Researcher: What is the starting design, and how does it sit on its target, cytochrome c552 from Aquificota?

The target sequence is: MKKLLLAGLAVAGLTFAADGKAIFQQKGCGSCHQANVDTVGPSLKKIAQAYAGKEDQLIKFLKGEAPAIVDPAKEAIMKPQLTMLKGLSDAELKALADFILSHK

The starting nanobody is: EVQLVESGGGQVETGGSLRLSCQASGSGFSNYLLAWFRQRPGKEREFVATINPGGIFTTYGSSVKGRFTISRDNAKSTVYLQMNSLKPEDTAVYYCYALRATLDSWGQGTQVTVSS

Modelled complex:
Amino acid sequence: MKKLLLAGLAVAGLTFAADGKAIFQQKGCGSCHQANVDTVGPSLKKIAQAYAGKEDQLIKFLKGEAPAIVDPAKEAIMKPQLTMLKGLSDAELKALADFILSHK
Amino acid sequence: EVQLVESGGGQVETGGSLRLSCQASGSGFSNYLLAWFRQRPGKEREFVATINPGGIFTTYGSSVKGRFTISRDNAKSTVYLQMNSLKPEDTAVYYCYALRATLDSWGQGTQVTVSS
């Protein structure tokens, strides 16, 4: 039997790592949340600063399980938007939160 | 800042339909998130629907999803609420709402009454 190939392949792993930026874009979050400026809602910088060291609390908020920190007076409008995140896995929610928090 | 005036309310029988309109005046309508809220008798004002500035993303309260449709026409500075399959529990004052950062505006409201 011929040995055909033993070349070590650097097979880039088929990773299903969640892509927080892609989720942010696909769910339309950028229509209200820009990186450095308040538009419809607070900037990602403002959100990241408010949630620094509080990623678990941000993830709970994204699930609709915690009150807003950044603009609680507008919670009645922001909380229903979170329904677009229903069906995301915990890994996807963490990736989204990490993307938001990277805007410090 | 925008000013908002609702119209299209009235009395309708169960199972009927109404279309609410909200006309905005002022500048920058296309940059606002638009929403409808309602206040049922003896209840707090509650969320009904939103539509983002681009008109692509909408959300609905669970009690109205599948029956109500929000839309906007930026050229006419108008947001709409199409209400189908109306029920007596939909009886409320309906309020138009516009939001951009710290700027928000409420309309005066329009009464919808659904009779059995």
């Amino acid at each position: 039997m011929k040995k055909l190939l033993l070349a070590g392949l650097a097979v880039a792993g088929l990773t299903f790592a969640a892509d927080g930026k892609a989720i942010f874009q696909q769910k339309g979050c950028g229509s209200c949340h820009q990186a450095n400026v308040d538009t419809v809602g607070p900037s990602l910088k403002k959100i990241a600063q408010a949630y620094a060291g509080k990623e678990d609390q941000l993830i709970k908020f994204l699930k609709g399980e915690a009150p807003a920190i950044v603009d609680p007076a507008k919670e009645a409008i922001m909380k229903p938007q979170l329904t677009m995140l229903k069906g995301l896995s915990d890994a996807e929610l963490k990736a989204l939160a990490d993307f938001i928090l990277s805007h410090k | 800042e925008v000013q908002l005036v609702e119209s299209g309310g009235g009395q309708v029988e169960t199972g009927g339909s109404l279309r609410l309109s909200c006309q905005a005046s002022g500048s920058g309508f296309s940059n606002y998130l638009l929403a409808w809220f309602r206040q049922r008798p003896g209840k707090e004002r509650e969320f009904v629907a939103t539509i983002n500035p681009g008109g692509i993303f909408t959300t609905y309260g669970s009690s109205v999803k599948g029956r109500f449709t929000i839309s906007r026409d930026n050229a006419k500075s108008t947001v709409y609420l199409q209400m189908n399959s109306l029920k007596p529990e939909d009886t409320a004052v309906y309020y138009c709402y516009a939001l951009r950062a710290t700027l928000d505006s409420w309309g005066q409201g329009t009464q919808v009454t659904v009779s059995s």

Modeller: Every structure and binding verdict here comes from computation, with no experimental measurement behind it. Residues are numbered sequentially along each chain, not by an antibody scheme.

The binder's Leu33, Phe37, Thr50, Tyr97 and Leu99 gather around Ile77 on a target helix. In CDR3, the Ala101 backbone hydrogen-bonds to the backbone of target loop residues Thr39 and Val40, while Asp104 forms a salt bridge with target Lys74. CDR2 touches the target's Lys27, Gly28, Ser31, Val40, Pro80 and Gln81. This design is the incumbent, the one to beat, and each mutant is built on whichever design currently holds that place.

Researcher: What does L99Y do in CDR3?

Modeller: Leu99 lies against target Lys74 and Ile77. The predicted effect is negative. No reliable bound arrangement emerges, so it is only an inference that tyrosine fits this spot less well than leucine.

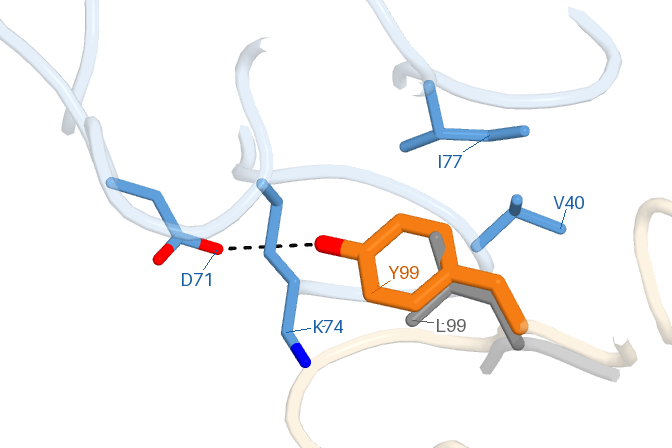
L99Y near target Val40, Asp71, Lys74 and Ile77, with the old side chain gray, the new one orange and target residues blue. Only one of the repeated predictions is pictured each time, with dashes for its possible hydrogen bonds; the text follows the consensus of the predictions, so the two can differ.

Researcher: And A35L+A101G?

Modeller: Ala35 in CDR1 grazes target Ile77, and Ala101 makes the backbone bonds to the target loop. The pair gives a large predicted loss, with no dependable placement. Leucine might crowd Ile77, but the two mutations cannot be separated here.

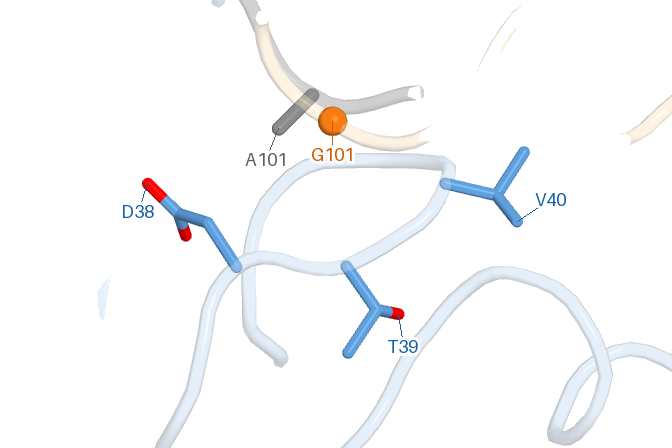
A101G beside target Asp38, Thr39 and Val40.

Researcher: What about D104E, which keeps the charge?

Modeller: Asp104 touches target Lys74 and pairs with its charge. Lengthening it is predicted to be neutral, so the incumbent stays. Glu104 still touches the lysine without the salt bridge, and binder Leu99 loses target Ile77. Neither contact seems decisive in this setting.

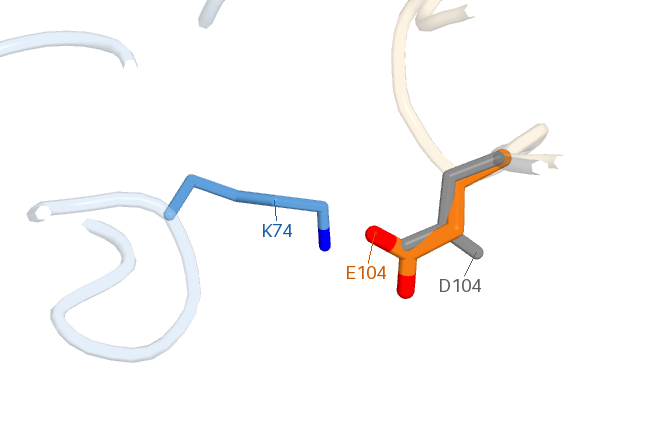
D104E beside target Lys74.

Researcher: How does R100W+D104A fare?

Modeller: Arg100 in CDR3 rests against target Thr39, and Asp104 bridges to target Lys74. Predicted binding is weaker, and the mutant's position is uncertain. Alanine cannot form a salt bridge and tryptophan adds rigid bulk, so either could be responsible.

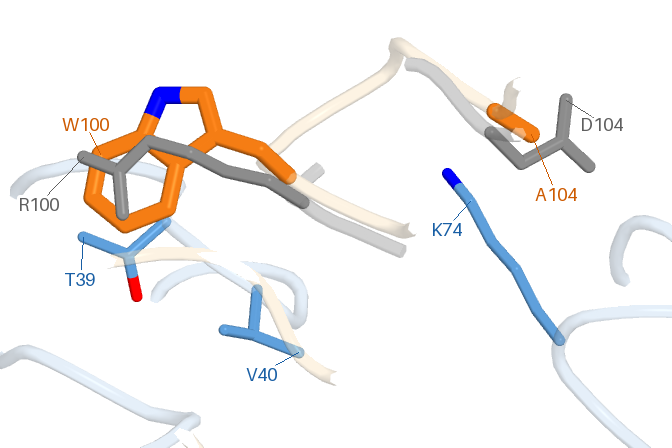
R100W+D104A with target Thr39, Val40 and Lys74.

Researcher: What happens with N52D in CDR2?

Modeller: Asn52 touches target Ser31 and hydrogen-bonds to it. The mutation is predicted to be beneficial, and this mutant becomes the incumbent. Asp52 stays against Ser31 without the hydrogen bond, so the contacts don't explain the gain. Perhaps a negative charge in much the same shape suits this lysine-rich target.

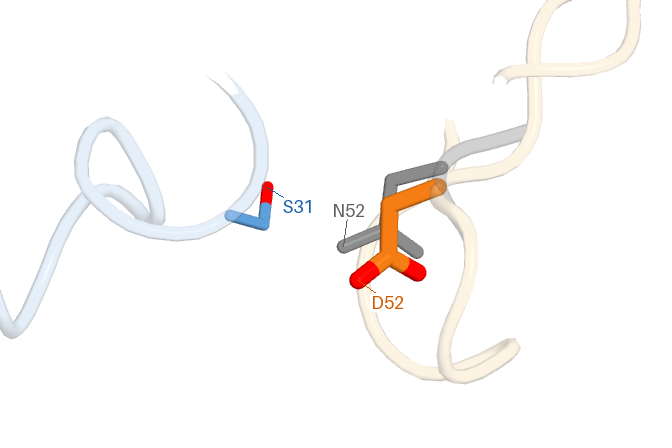
N52D beside target Ser31.

Researcher: With Asp52 carried forward, what about N31W+R100T?

Modeller: Asn31 in CDR1 only brushes target Val40, while Arg100 meets target Thr39. This mutant is far inferior by the score and yields no trustworthy complex. Tryptophan may be too large for that margin, or threonine may cover the target loop poorly.

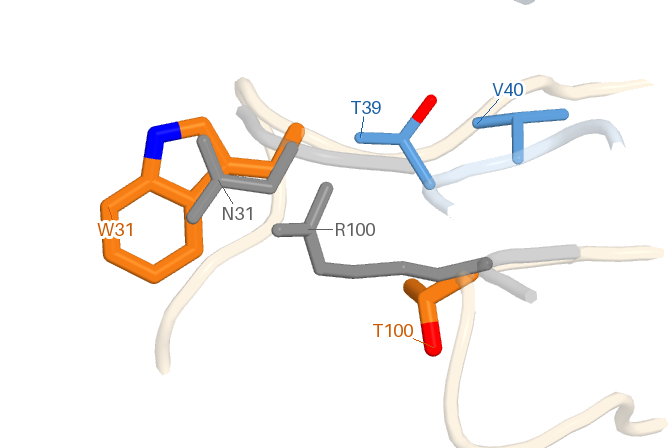
N31W+R100T near target Thr39 and Val40.

Researcher: And L33F on its own?

Modeller: Leu33 in CDR1 touches both Val40 and Ile77, spanning the target's loop and helix. The predicted effect is strongly negative, with no convincing binding mode. Phenylalanine is also hydrophobic, which suggests that this position depends on side-chain shape as well.

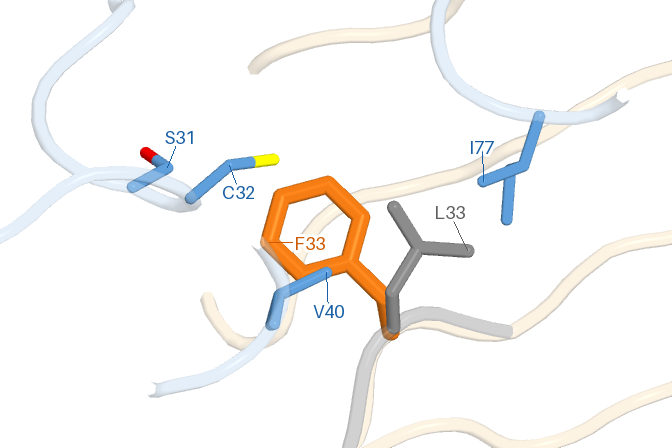
L33F among target Ser31, Cys32, Val40 and Ile77.

Researcher: What comes of D52E+L99H?

Modeller: In the incumbent, Asp52 touches target Ser31, and Leu99 touches target Val40 and Lys74. The result is a predicted loss. Both new residues keep those partners, and His99 adds a hydrogen bond to the Val40 backbone, but binder Thr59 loses target Pro80. The longer acid may shift CDR2, or burying polar histidine may cost more than its bond returns.

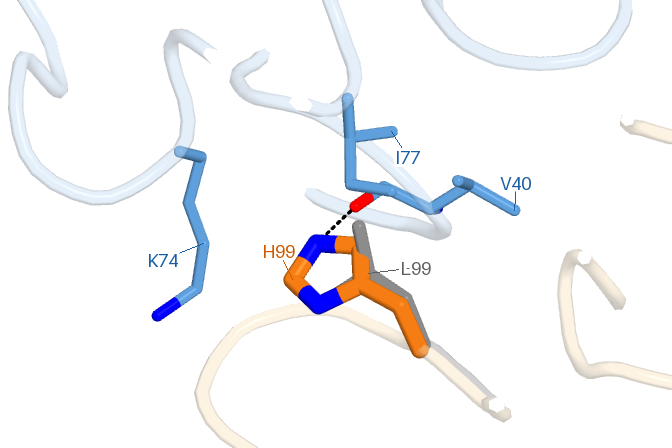
L99H with target Val40, Lys74 and Ile77.

Researcher: What does P53G do?

Modeller: Pro53 in CDR2 leans on target Val40. Predicted binding is much weaker, and the binder cannot be placed reliably. Proline restricts the backbone, so its ring may be holding CDR2 in a useful shape.

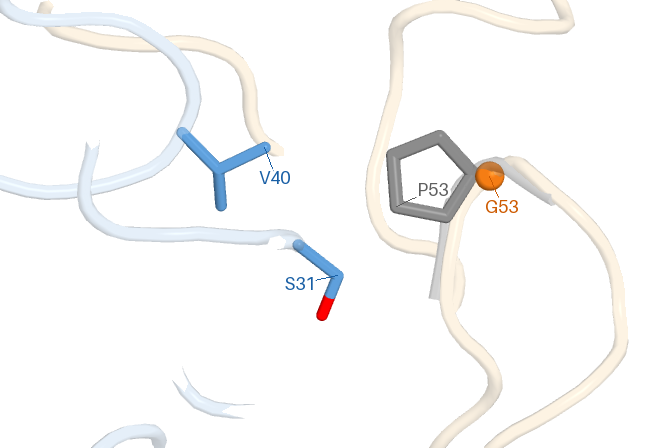
P53G near target Ser31 and Val40.

Researcher: And L33F+A101V?

Modeller: Leu33 spans target Val40 and Ile77, and Ala101 bonds to the target loop's backbone. The combination is predicted to be strongly deleterious, with the geometry unresolved. L33F alone fares similarly, so this says little about valine except that it offers no rescue.

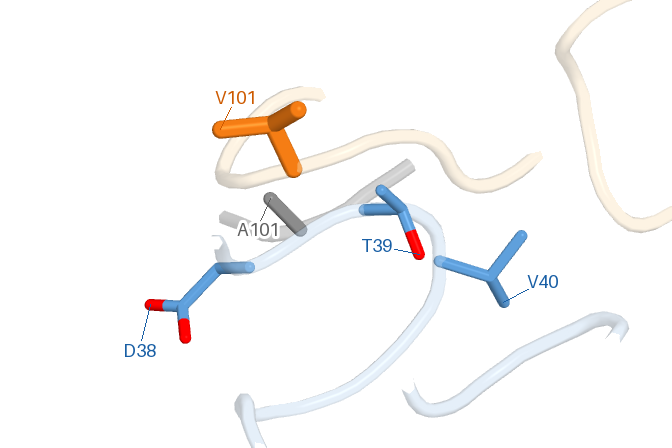
A101V laid onto the earlier design's pose, beside target Asp38, Thr39 and Val40.

Researcher: How about T59V+R100Y?

Modeller: Thr59 in CDR2 touches target Pro80 and Gln81, hydrogen-bonding to the latter, and Arg100 touches target Thr39. The predicted effect is positive, and both mutations join the incumbent.

Val59 gives up the hydrogen bond but keeps both neighbours and reaches target Met84, as binder Phe57 now does too. Tyr100 covers target Val40 as well as Thr39. Broader nonpolar contact at either site could explain the gain, though this pair does not divide the credit.

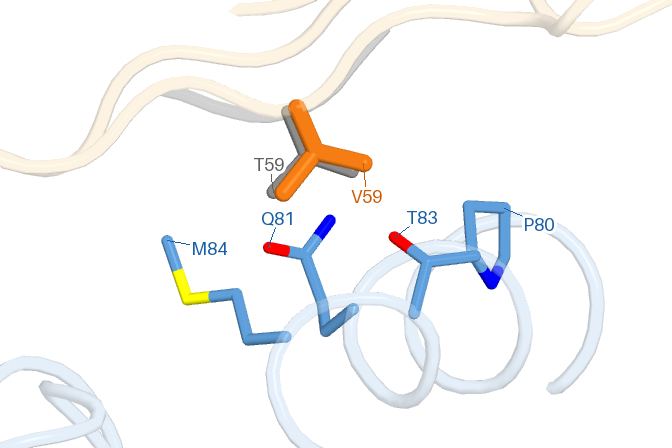
T59V with target Pro80, Gln81, Thr83 and Met84.

Researcher: On that background, what does A101G+D104E give?

Modeller: Ala101 has its backbone bonds to target Thr39 and Val40, and Asp104 its salt bridge to target Lys74. This mutant is superior by the score and becomes the incumbent.

Gly101 and Glu104 preserve those interactions. Elsewhere, binder Phe47 and Thr50 gain contact with target Ile77, while binder Phe37, Pro53 and Leu99 ease away from target Ala76, Val40 and Ile77, respectively. The binder seems to settle differently. D104E alone is neutral in the starting design, which hints that glycine contributes, but the backgrounds differ.

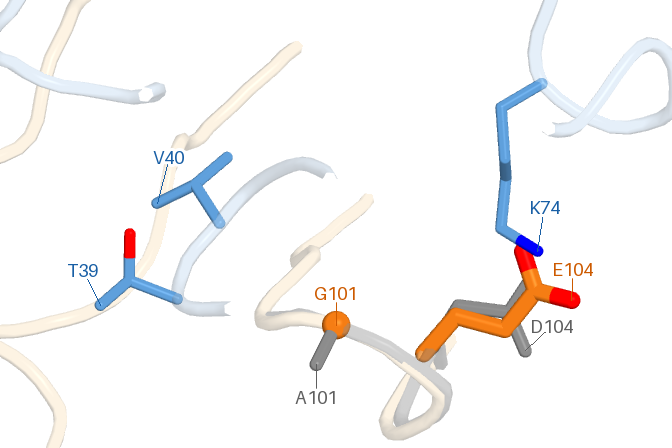
A101G+D104E with target Thr39, Val40 and Lys74.

Researcher: What if V59T restores the threonine?

Modeller: Val59 lies against target Pro80, Gln81 and Met84. Reverting it makes predicted binding weaker, so valine stays. Thr59 recovers the hydrogen bond to Gln81 and keeps Met84, but loses Pro80. As the two side chains are nearly the same size, this single mutation suggests that the patch prefers a methyl group to a hydroxyl, even one with a bonding partner.

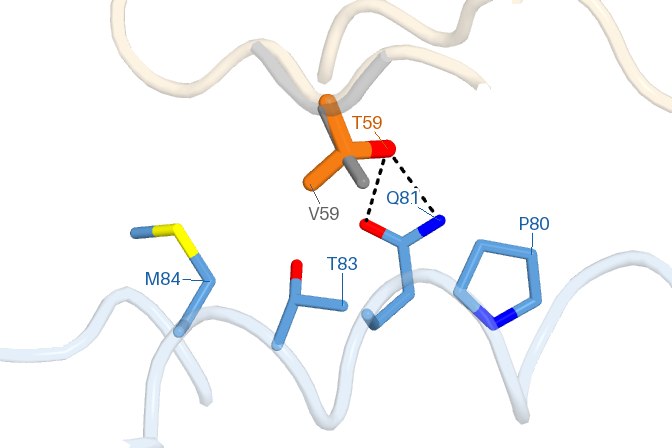
V59T with target Pro80, Gln81, Thr83 and Met84.

Researcher: What about L33Y+L99N?

Modeller: Both leucines touch target Val40, with Leu33 also on target Ile77 and Leu99 on target Lys74. There is a large predicted loss and no credible docking. Each position has already lost out from a single substitution, so both may need leucine's nonpolar shape.

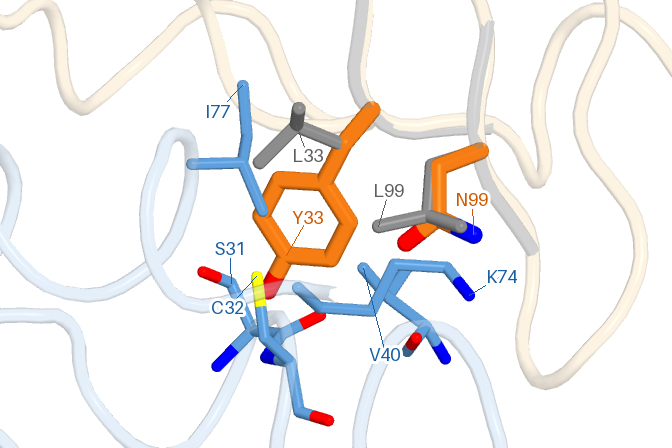
L33Y+L99N laid onto the earlier design's pose, near target Val40, Lys74 and Ile77.

Researcher: And L33I+Y100K?

Modeller: Leu33 sits against target Val40 and Ile77, and Tyr100 against target Thr39 and Val40. Predicted binding is far weaker, and the new contacts are uncertain. Isoleucine branches closer to the backbone than leucine, while lysine replaces a ring with a flexible, charged chain. Either might spoil the fit.

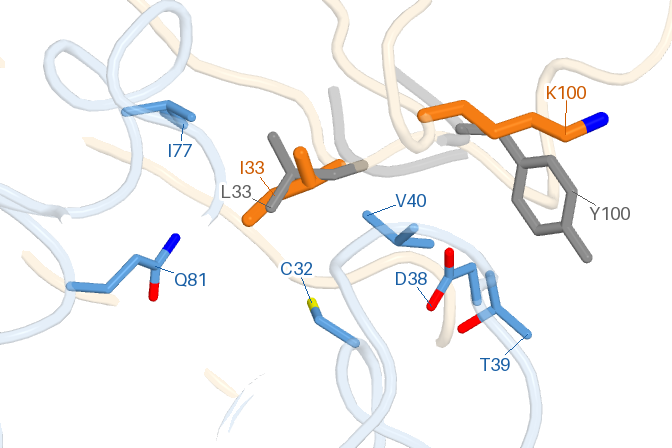
L33I+Y100K near target Thr39, Val40, Ile77 and Gln81.

Researcher: How does F57I+L99F do?

Modeller: Phe57 in CDR2 covers target Lys27, Gly28 and Met84, and Leu99 meets target Val40 and Lys74. The predicted effect is strongly negative, leaving no clear bound structure. Isoleucine may not span what the ring does, though replacing Leu99 could also account for the loss.

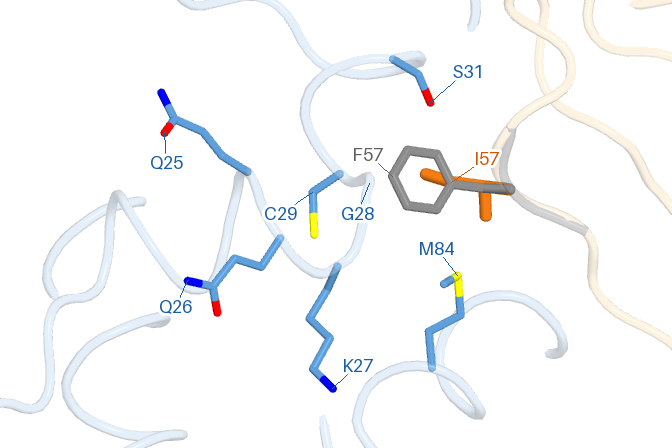
F57I laid onto the earlier design's pose, near target Lys27, Gly28 and Met84.

Researcher: What about P53L+Y100L?

Modeller: Pro53 now only skims target Ser31 and Val40, while Tyr100 lies over target Thr39 and Val40. The mutant is far inferior by the score, and its orientation is unsettled. As with P53G, CDR2 may miss proline's constraint, and losing the tyrosine ring may add to that.

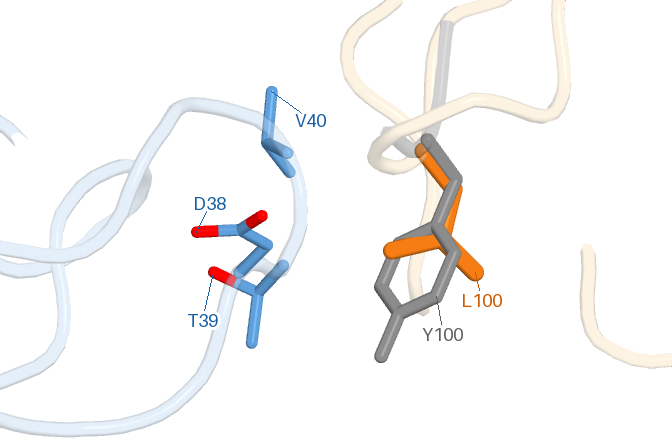
Y100L beside target Asp38, Thr39 and Val40.

Researcher: And D52N+G101T?

Modeller: Asp52 touches target Ser31, and Gly101 bonds to the backbone of target Thr39 and Val40. Together the mutations bring a large predicted loss.

Asn52 regains its hydrogen bond to Ser31. Thr101 touches Thr39 and keeps that backbone bond, but loses the one to Val40. Binder Tyr100 also loses Val40, and binder Phe47 loses target Ile77. A branched side chain probably pries the backbones apart, although the mutant also undoes the favorable N52D.

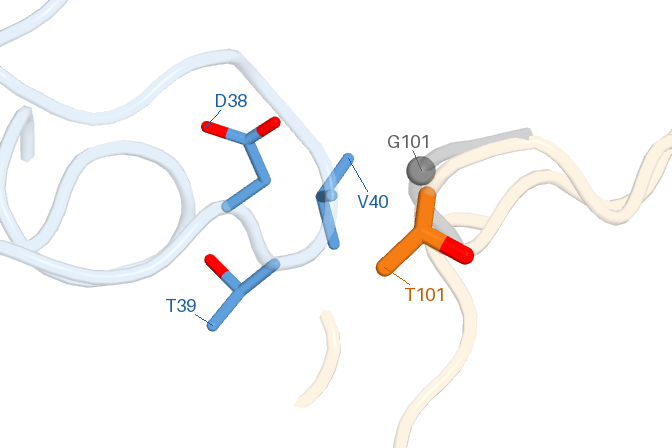
G101T beside target Asp38, Thr39 and Val40.

Researcher: What does A35Y+Y100E give?

Modeller: Ala35 is just within reach of target Ile77, and Tyr100 covers target Thr39 and Val40. The pair is predicted to be strongly deleterious, with no reliable complex to inspect. Tyrosine may overfill the space near Ile77, as leucine might, or glutamate may sit poorly beside nonpolar Val40.

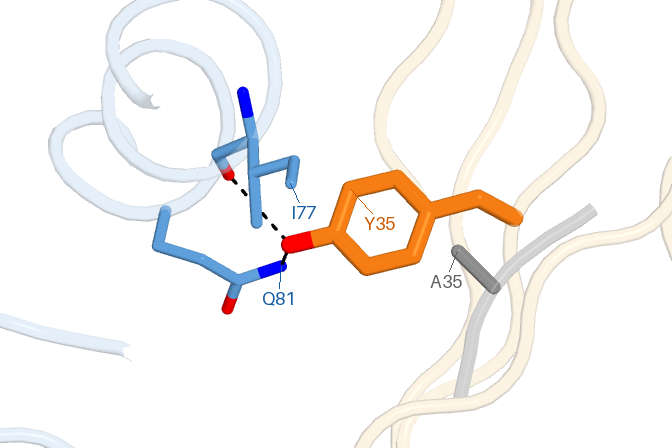
A35Y near target Ile77 and Gln81.

Researcher: Which design comes out best overall?

Modeller: The incumbent carrying N52D+T59V+R100Y+A101G+D104E. Its predicted binding is far stronger than the starting design's, and its interface is modelled with confidence.

Its sequence is: EVQLVESGGGQVETGGSLRLSCQASGSGFSNYLLAWFRQRPGKEREFVATIDPGGIFTVYGSSVKGRFTISRDNAKSTVYLQMNSLKPEDTAVYYCYALYGTLESWGQGTQVTVSS

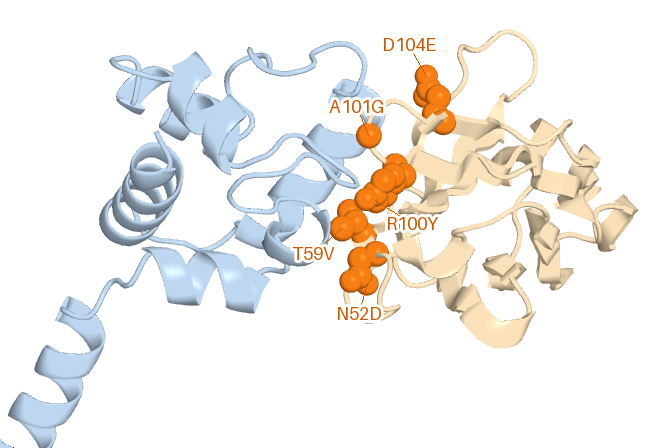
The whole final complex, with the target pale blue, the binder pale orange and side chains that differ from the start as orange spheres.

Researcher: So what does this target want from a binder?

Modeller: The predictions favor a closely fitted, largely nonpolar surround for target Ile77, supplied by binder Leu33, Phe37, Phe47, Thr50 and Tyr97. At target Pro80, Gln81 and Met84, they prefer valine to threonine at binder position 59, with the Phe57 ring also reaching Met84.

Along target Thr39 and Val40, they favor backbone pairing through a very small residue at binder position 101, beside Tyr100 and Leu99. The best design also holds an acid at 104 against target Lys74. Support for Tyr100, Gly101 and Glu104 comes from paired mutations, whereas Asp52, beside target Ser31, is favored on its own.

The predictions argue against aromatic replacements for binder Leu33 or Leu99, against removing Pro53 and, less directly, against bulk at binder positions 35 and 101. An added hydrogen bond is not enough by itself: at binder positions 52 and 59, the favored residue is the one that goes without it.